The target was an S-adenosyl-L-methionine-dependent methyltransferase from Pezizomycotina.

Target sequence: MDGDGTVPLDDTYVQTVEHHGRLFQHYAVTQGAYFAPVDEWEISRLELMHSIFCMVFDNRLIFPPVRSPRRILDCGCGGGSWAVAAAQQYPESEVLGIDISPHMMPDDIPDNLDLQVDDLNNRFNYPHNHFDVIHSQMVAGGIHVNRWQSYLGDIYKALRPGGWCQMVEIYFNAQSDNGALTRDHALSRWSRQYLEAMQPWKNPRAPLQLSNWMRSAGFSEVDTRLIPLPMCGWSSDAREYHIGAANSSHVSQLLHTLGLYPMTAFRGMTIEAFEELVAEARIEAANPSLKPYFPLYVCIGRKPRRR
Starting binder sequence: MITAEEFIELANEFLKKMGIDEKLYIEEKSAQEYIELFKKQNIDVVPLSDGDLVFEAPDRQVRIKKKR

Backbone model:
């Protein structure tokens, strides 16, 4: 089992702690590794988020031109939705999913998928030049502020020459291009509180640096896209309208789930004040007149081919 | 990839939109040096693959579109 250099599961990763009605991984909150819940409500939210991303990406799992990947790594696989989908779409591939939490990992997985518990803040133990594709999605909440350059370096080393890294990150700074969303709106205050609460531990502005870090690590063919991810159905474009309409319930859950621990435990916000902020932010996030969105950054880069 | 001249043009458009009475010159600093100055002012500059620049401040995002 441990020939691939992963850390074996032990009781340290299994323990949970309750905080205001939600379950958190004890290791993660005590080590400052991750501050979102690991309960059934979070599993459901992650499944919903995966379905939203499927709509955004037209069901594409791999963005660069990789025809027949043999080895795929999913960094921070969460409930496993992307990893399971990749294993199903590429049945001849070996897919490895890594997450800090054993709590959310599914039991019934494809034969070509392996799920392992590890903290991405630890140095990679994978063979060099091994994977065809490394997928990194929504890990900015878990990667330590000082780990990012070494994280991209580890990804680079683990990729075969000509292999690709793809990264997907929401920048949790609520925006509206029509000027209606002001600094004093609850949604804006939620973003500010979240970014400030996370900053001592994590880099909540990491989505803005993906291309710089890829280039610094030695990647070529770096491609960066910004997709406004609507929080509700407000777009005049039918496709974007349907994405926003579907994303409305996900945003409602996300505002509570991602804020709960950082704002109450790190910012000293009472649970009552937190719940009021979230309630007001939810109303604004669902208001089509505000045209609210989160910036979604997508970045891909290629490890140069050898000569 | 955006050229230094294209970067300076788009960055000056951003400054004009922000009402900042300053102008950047290619002869004074490189594009990368200007990006670092923006970062010191807590403004991240994100070049996109379509040639646009995104200026990400803590409370505001401004996307400046490449004219060609």
């Amino acid at each position: 089992m441990d020939g691939d250099g992963t850390v074996p599961l032990d009781d340290t990763y299994v323990q949970t702690v309750e905080h205001h009605g939600r379950l958190f991984q004890h290791y993660a909150v005590t080590q400052g590794a991750y501050f979102a819940p690991v309960d059934e409500w979070e599993i459901s939210r992650l499944e919903l988020m995966h379905s939203i991303f499927c709509m955004v990406f037209d069901n594409r799992l791999i963005f660069p031109p990789v025809r027949s990947p043999r080895r795929i790594l999913d960094c921070g696989c969460g409930g496993g939705s992307w990893a399971v989908a990749a294993a199903q779409q590429y049945p001849e591939s070996e897919v490895l999913g890594i997450d800090i939490s054993p709590h959310m990992m599914p039991d019934d997985i494809p034969d070509n998928l392996d799920l392992q518990v590890d903290d991405l803040n630890n140095r990679f133990n994978y063979p060099h030049n091994h994977f065809d594709v490394i997928h990194s999605q929504m890990v900015a909440g878990g990667i330590h502020v000082n780990r990012w350059q070494s994280y991209l370096g580890d990804i680079y080393k683990a990729l075969r020459p000509g292999g690709w890294c793809q990264m997907v990150e929401i920048y949790f700074n609520a925006q509206s291009d029509n000027g209606a969303l002001t600094r004093d709106h609850a949604l804006s205050r939620w973003s500010r509180q979240y970014l400030e609460a996370m900053q001592p531990w994590k880099n909540p502005r990491a989505p803005l640096q993906l291309s710089n870090w890829m280039r610094s690590a030695g990647f070529s063919e770096v491609d960066t896209r910004l997709i406004p991810l609507p929080m509700c159905g407000w777009s005049s474009d039918a496709r974007e309208y349907h994405i926003g309409a579907a994303n409305s319930s996900h945003v409602s859950q996300l505002l509570h789930t991602l804020g709960l621990y950082p704002m109450t435990a790190f910012r000293g916000m009472t649970i009552e004040a937190f719940e009021e902020l979230v309630a007001e932010a939810r109303i604004e996030a669902a208001n089509p007149s505000l045209k609210p969105y989160f910036p979604l950054y997508v970045c891909i880069g290629r490890k140069p081919r050898r000569r | 990839m955006i050229t230094a001249e294209e970067f300076i043009e788009l960055a000056n458009e951003f400054l004009k939109k922000m009402g900042i009475d300053e102008k950047l010159y290619i002869e004074e600093k490189s594009a990368q040096e200007y990006i670092e100055l923006f970062k010191k002012q807590n403004i991240d500059v994100v070049p996109l693959s379509d040639g646009d620049l995104v200026f990400e401040a803590p409370d505001r995002q401004v996307r400046i579109k490449k004219k060609r």

Nothing here was tested in the laboratory: the structures, like every effect on binding, are a model's predictions.

## Candidate 1: S49Q and V54W

The starting design served as the first working design. Its Ser49, in the loop after strand 1, hydrogen-bonded through its side chain to the target's Asp223 and to the backbone of Thr224, and the two backbones also paired there. Val54, on strand 2, packed against the target's Leu226. The substitutions put a longer amide at 49 and a large aromatic ring at 54.

Next to the working design, the S49Q and V54W variant was predicted to bind the target far worse, so the working design stood. The model could not place either new side chain reliably. Both replacements are much bulkier than the originals, which probably sat in close quarters, but the pair does not show which one did the harm.

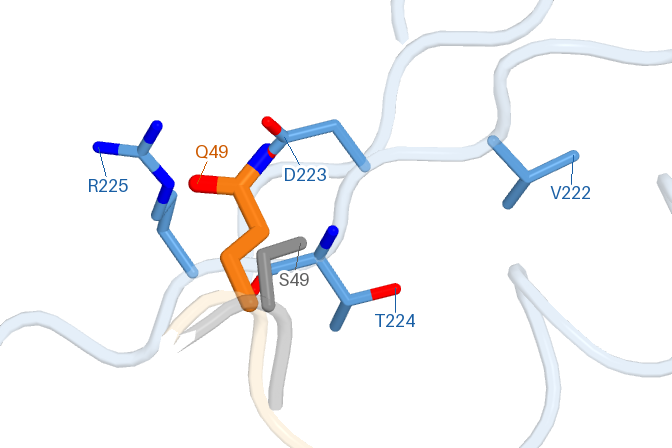
Close-up of S49Q, laid onto the earlier design's pose, with the old side chain in gray, the new one in orange and the target's Val222, Asp223, Thr224 and Arg225 in blue. The close-ups each come from a single predicted structure, whose polar contacts are dashed; some don't hold up in repeat predictions, and the text doesn't count them.

## Candidate 2: P58Q

Pro58 sat in the loop between strands 2 and 3, where its backbone hydrogen-bonded to the target's Asn173. The substitution replaced its rigid ring with a flexible, polar side chain.

What happened to predicted binding with P58Q was that it went up, and the substitution was carried forward. Gln58 itself made no lasting contact with the target. The changes lay around it: the binder's Glu56 gained a salt bridge with Arg205 and a hydrogen bond to Tyr171, and the backbone of Asp59 took up a hydrogen bond to Asn173. In exchange, Asp44 lost its salt bridge with Arg205 and its hydrogen bond to Gln209. Proline restricts the backbone, so its removal may have let the loop settle differently.

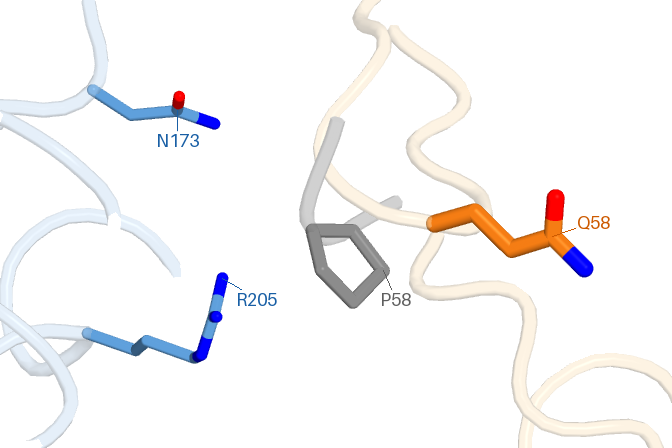
Close-up of P58Q with the target's Asn173 and Arg205.

## Candidate 3: E56Y

Glu56, on strand 2, now packed against the target's Tyr171, hydrogen-bonded to it, and formed the salt bridge with Arg205. The substitution gave up that negative charge for an aromatic ring with a hydroxyl.

With E56Y applied, binding to the target was presumably enhanced, and the substitution joined the working design. Tyr56 packed against Tyr171, Leu208 and Tyr297 and hydrogen-bonded to Tyr297. The binder's Gln61 also shifted its hydrogen bond from Tyr297 to Tyr293. The likely reason is that this patch of the target, rich in aromatic and greasy surface, suits a ring better than a carboxylate, even at the cost of a salt bridge.

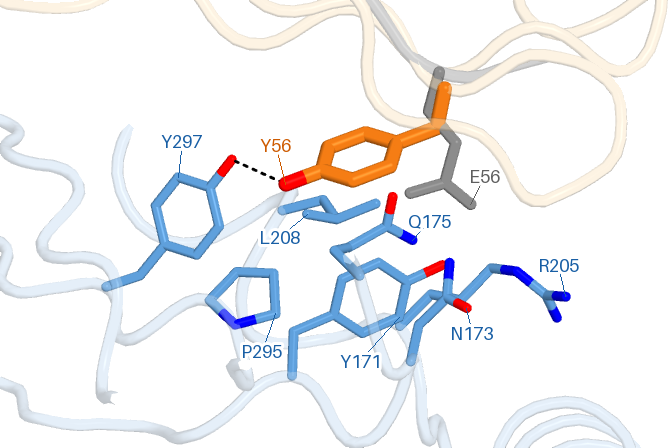
Close-up of E56Y with the target's Tyr171, Asn173, Gln175, Arg205, Leu208, Pro295 and Tyr297.

## Candidate 4: S30T

Ser30 lay in a loop of the binder and had no lasting contact with the target. The substitution kept the hydroxyl and added a methyl group.

S30T was evaluated next. This binder was predicted to bind more weakly than the working design, which was therefore kept. Thr30 did not reach the target either. Elsewhere, Asp44 regained a hydrogen bond to Gln209 and Tyr56 packed against Pro295, while Met1 lost its packing on Arg215. That mixed exchange does not account for the result.

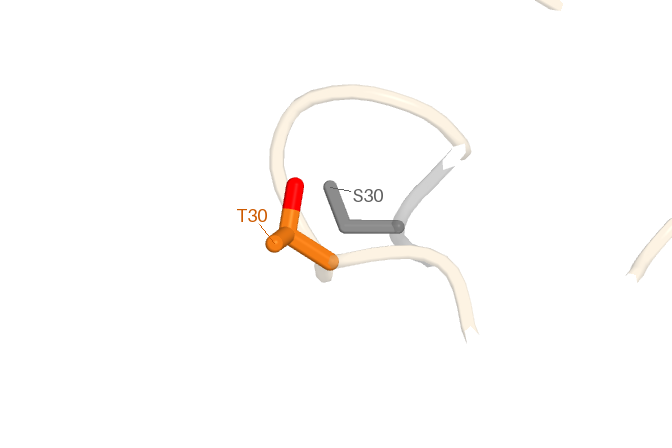
Close-up of S30T, with the old binder laid onto the new pose and no target residue close enough to be drawn.

## Candidate 5: I26R and L37F

Ile26, in a loop, and Leu37, in helix 2, both lay away from the target. One substitution exchanged a greasy side chain for a positively charged one; the other exchanged a branched greasy side chain for an aromatic one.

Introducing I26R and L37F into the binder increased its predicted affinity for the target, and both were carried forward. Neither Arg26 nor Phe37 made a lasting contact with the target, so the interface offers no explanation. Any benefit would have to come indirectly, perhaps through the binder's own fold, and the two were never separated.

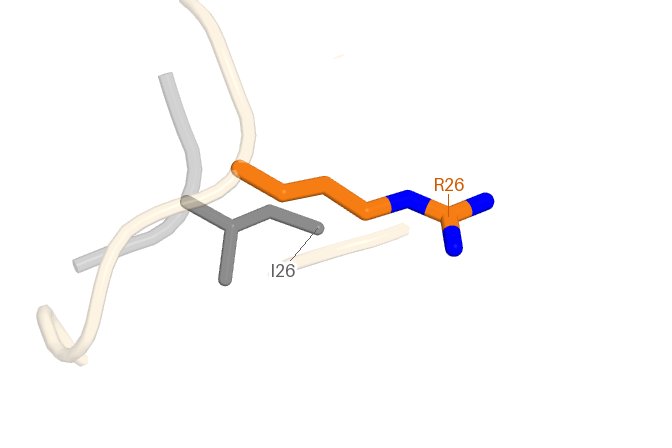
Close-up of I26R, with no target residue close enough to be drawn.

## Candidate 6: D44E

Asp44, on strand 1, packed against the target's Leu208 in the working design; in the starting design it had also bridged to Arg205. The substitution kept the negative charge and lengthened the side chain by one carbon.

Next to the working design, the D44E variant was predicted to bind the target far worse, and it was set aside. The model found no trustworthy placement for Glu44. Since the charge was unchanged, the extra length is the likelier problem.

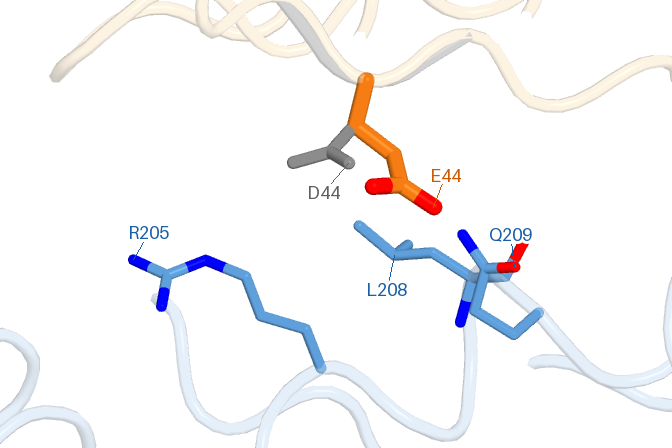
Close-up of D44E, laid onto the earlier design's pose, with the target's Arg205, Leu208 and Gln209.

## Candidate 7: Q61L

Gln61, on strand 3, hydrogen-bonded through its backbone to the target's Gln175, packed against that residue, and hydrogen-bonded to Tyr293. The substitution removed the polar end of the side chain.

What happened to predicted binding with Q61L was that it stayed about where it was, so the working design was kept. Leu61 retained the backbone hydrogen bond and the packing on Gln175. It lost the bond to Tyr293 but packed against Pro295, and this greasy contact probably made up for the polar one.

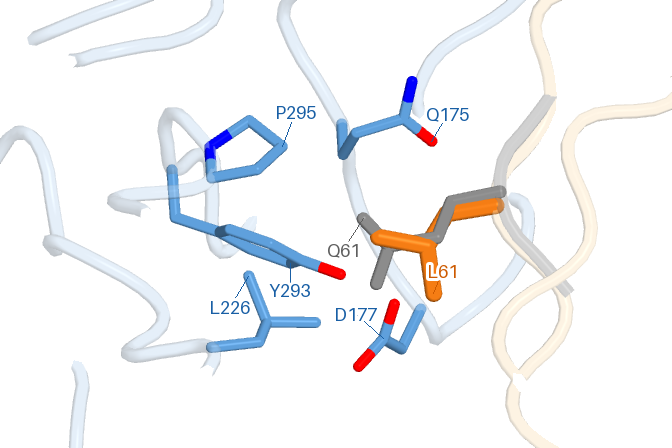
Close-up of Q61L with the target's Gln175, Asp177, Leu226, Tyr293 and Pro295.

## Candidate 8: Q41E and R60K

Gln41, in helix 2, did not contact the target, and Arg60, on strand 3, only grazed Gln175. The substitutions added a negative charge at 41 and kept the positive charge at 60.

With Q41E and R60K applied, binding to the target was presumably much reduced, and neither was adopted. Glu41 still made no contact, and Lys60 lost the light touch on Gln175. So small a change at the interface does not explain so large a predicted drop.

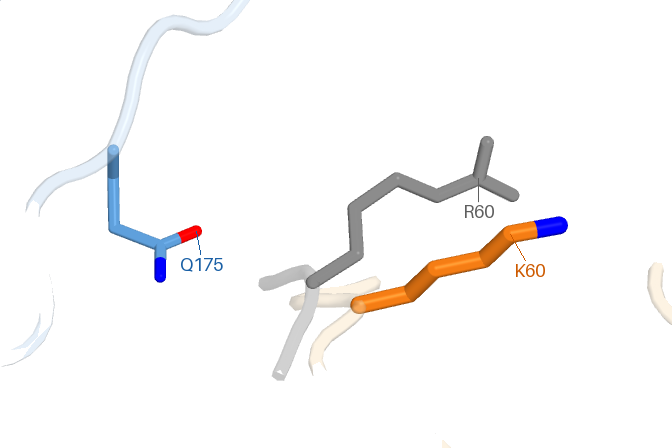
Close-up of R60K with the target's Gln175.

## Candidate 9: R60K

Here the substitution at position 60 was made alone, again replacing the arginine that brushed the target's Gln175 with a lysine.

R60K was evaluated by itself. This binder was predicted to bind about as strongly as the working design, which stayed in place. Lys60 kept the same light touch on Gln175, as might be expected when one positive side chain replaces another at the edge of the interface. The previous drop therefore points to Q41E, acting alone or in combination with R60K.

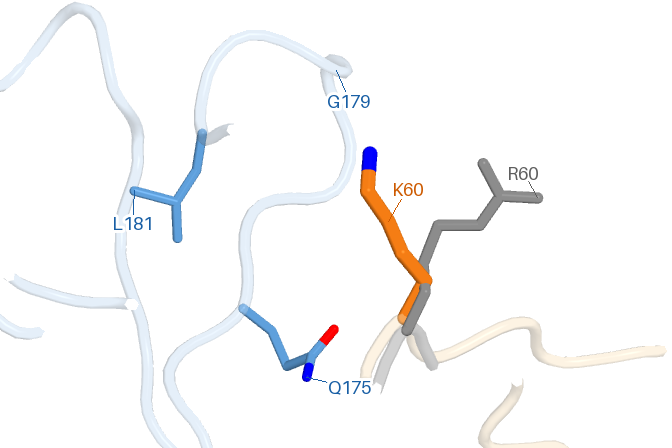
Close-up of R60K with the target's Gln175, Gly179 and Leu181.

## Candidate 10: K39N and Q61R

Lys39, in helix 2, lightly touched the target's Gln209. Gln61 held its contacts with Gln175 and Tyr293. The substitutions removed a positive charge at 39 and introduced one at 61.

Introducing K39N and Q61R into the binder sharply decreased its predicted affinity for the target, and the working design was kept. Arg61 preserved the contacts of Gln61 and added a salt bridge with Asp177 and packing on Leu226. Nearby, however, Asp59 lost both its backbone hydrogen bond to Asn173 and its salt bridge with Arg205, while Asp44 picked up a bridge to that arginine. The longer, charged side chain may have disturbed its surroundings, though the pair leaves this open.

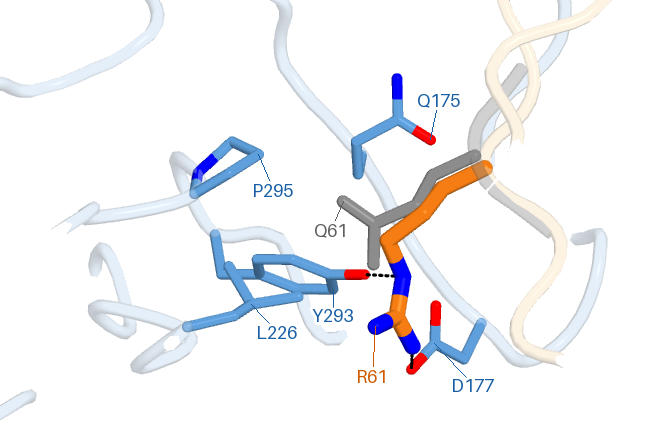
Close-up of Q61R with the target's Gln175, Asp177, Leu226, Tyr293 and Pro295.

## Candidate 11: D44N and R60F

Asp44 still packed against the target's Leu208, and Arg60 still skimmed Gln175. The substitutions neutralized the acid at nearly the same size and replaced the arginine with an aromatic ring.

Next to the working design, the D44N and R60F variant was predicted to bind the target far worse, and it was dropped. Asn44 had no lasting contact, and Phe60 merely brushed Arg205. Tyr56 lost its packing on Tyr297, and Asp59 its salt bridge with Arg205. Losing a negative charge near Arg205 may have contributed, but R60F cannot be excluded as the cause.

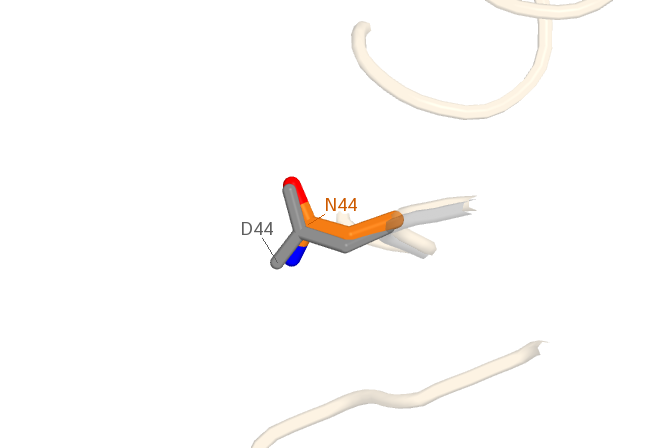
Close-up of D44N, with the old binder laid onto the new pose and no target residue close enough to be drawn.

## Candidate 12: L48V and S49Y

Leu48, on strand 1, packed against the target's Thr224 and Leu226. Beside it, Ser49 kept its hydrogen bonds to Asp223 and Thr224. The substitutions shortened the first side chain and greatly enlarged the second.

What happened to predicted binding with L48V and S49Y was that it went down steeply, leaving the working design unchanged. Neither new residue could be positioned with confidence. As with S49Q, a small hydroxyl side chain had been replaced by a much larger one, a plausible cause, but L48V may share the blame.

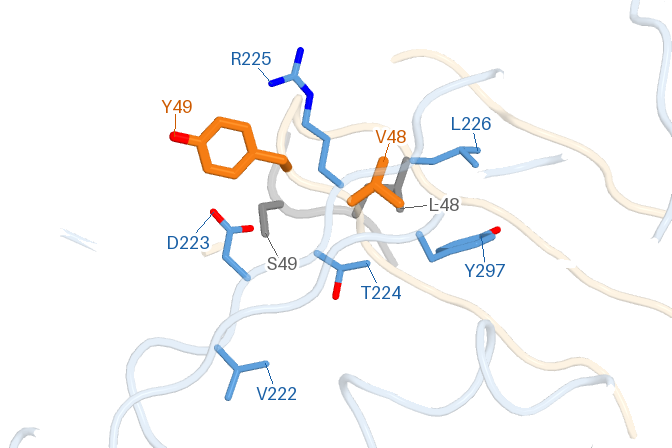
Close-up of S49Y and L48V with the target's Val222, Asp223, Thr224, Arg225, Leu226 and Tyr297.

## Candidate 13: E22L

Glu22 lay in a loop and made no lasting contact with the target. The substitution replaced its negative charge with a greasy side chain.

With E22L applied, binding to the target was presumably much reduced, and the glutamate was retained. The model gave no reliable position for Leu22. The contacts cannot explain the loss, since Glu22 had none; an effect on the binder itself is possible.

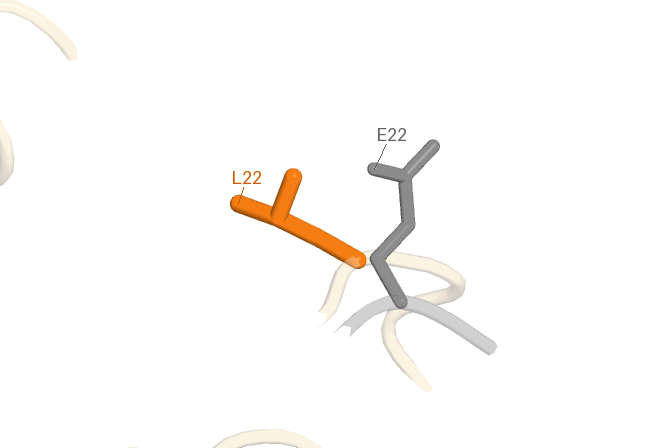
Close-up of E22L, laid onto the earlier design's pose, with no target residue close enough to be drawn.

## Candidate 14: K39N

This candidate made the helix 2 substitution alone, removing the lysine that lightly touched the target's Gln209.

K39N was evaluated on its own. This binder was predicted to bind about as strongly as the working design, which was kept. Asn39 lost the light touch, and the salt bridge to Arg205 passed from Asp59 to Asp44. One acidic partner replacing another fits the unchanged prediction. The earlier loss with K39N and Q61R thus points to Q61R, alone or in combination.

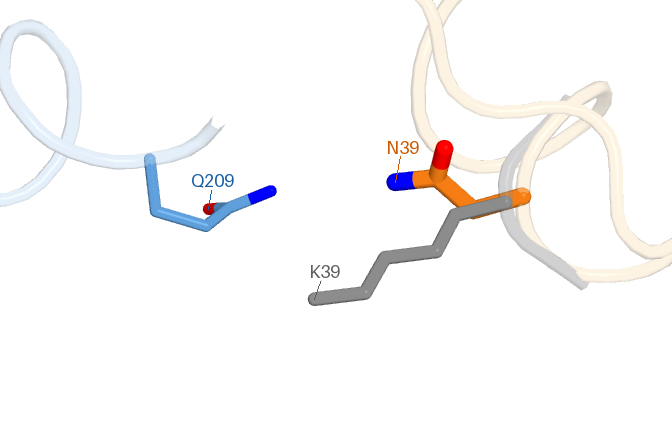
Close-up of K39N with the target's Gln209.

## Candidate 15: P47E and L48F

Pro47, on strand 1, skimmed the target's Thr224, while Leu48 packed against Thr224 and Leu226. The substitutions put a negative charge at 47 and a bulkier aromatic ring at 48.

Introducing P47E and L48F into the binder greatly decreased its predicted affinity for the target, and neither was adopted. The model could not settle either side chain at the interface. A charge beside greasy contacts and a ring in place of leucine are both plausible causes, and nothing separates them.

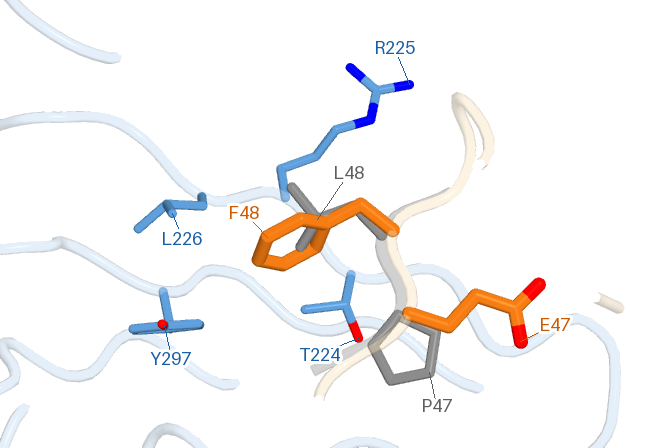
Close-up of L48F and P47E with the target's Thr224, Arg225, Leu226 and Tyr297.

## The final design

The best design overall was the working design that carried P58Q, E56Y, I26R and L37F. It was predicted to bind far better than the starting design.

Final binder sequence: MITAEEFIELANEFLKKMGIDEKLYREEKSAQEYIEFFKKQNIDVVPLSDGDLVFYAQDRQVRIKKKR

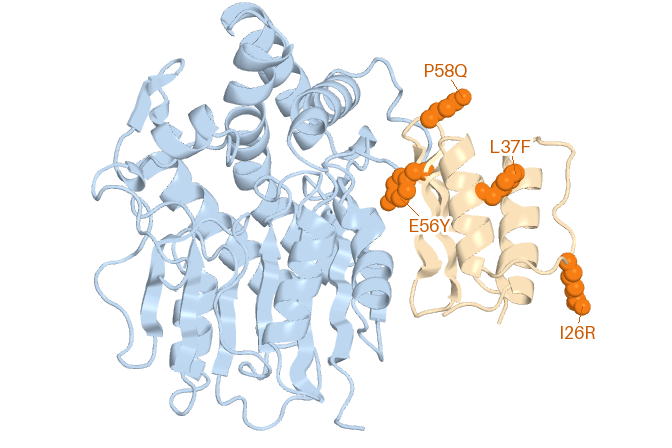
The whole final complex, with the target in pale blue, the binder in pale orange and the side chains that differ from the start as orange spheres.

## What this target wants from a binder

The predictions favor a binder that lays greasy and aromatic side chains across the target's Leu208, Tyr297, Thr224 and Leu226. Val46, Leu48 and Val54 do this in the final design, and both pairs that altered Leu48 fared far worse, though neither isolated it. Position 56 favors tyrosine, which meets Tyr171, Leu208 and Tyr297 together.

At position 49, the predictions favor a small side chain with a hydroxyl, facing Asp223 and Thr224; both larger replacements came with heavy losses, always alongside another substitution. Position 44 favors aspartate: glutamate alone was much worse, and asparagine was much worse in a pair. An acid near Arg205 seems useful, and Asp59 supplies that salt bridge in the final design.

Position 61 accepts glutamine or leucine, while arginine is best avoided, with some doubt because it was tried only in a pair. Position 58 favors glutamine over proline. Lysine at 60 and asparagine at 39 were neutral alone, so those sites offer some freedom.

Distance from the target is no guarantee of tolerance. E22L was costly and S30T harmful without either site touching the target, and Q41E is suspect. The predictions favor leaving those positions alone and testing changes there singly.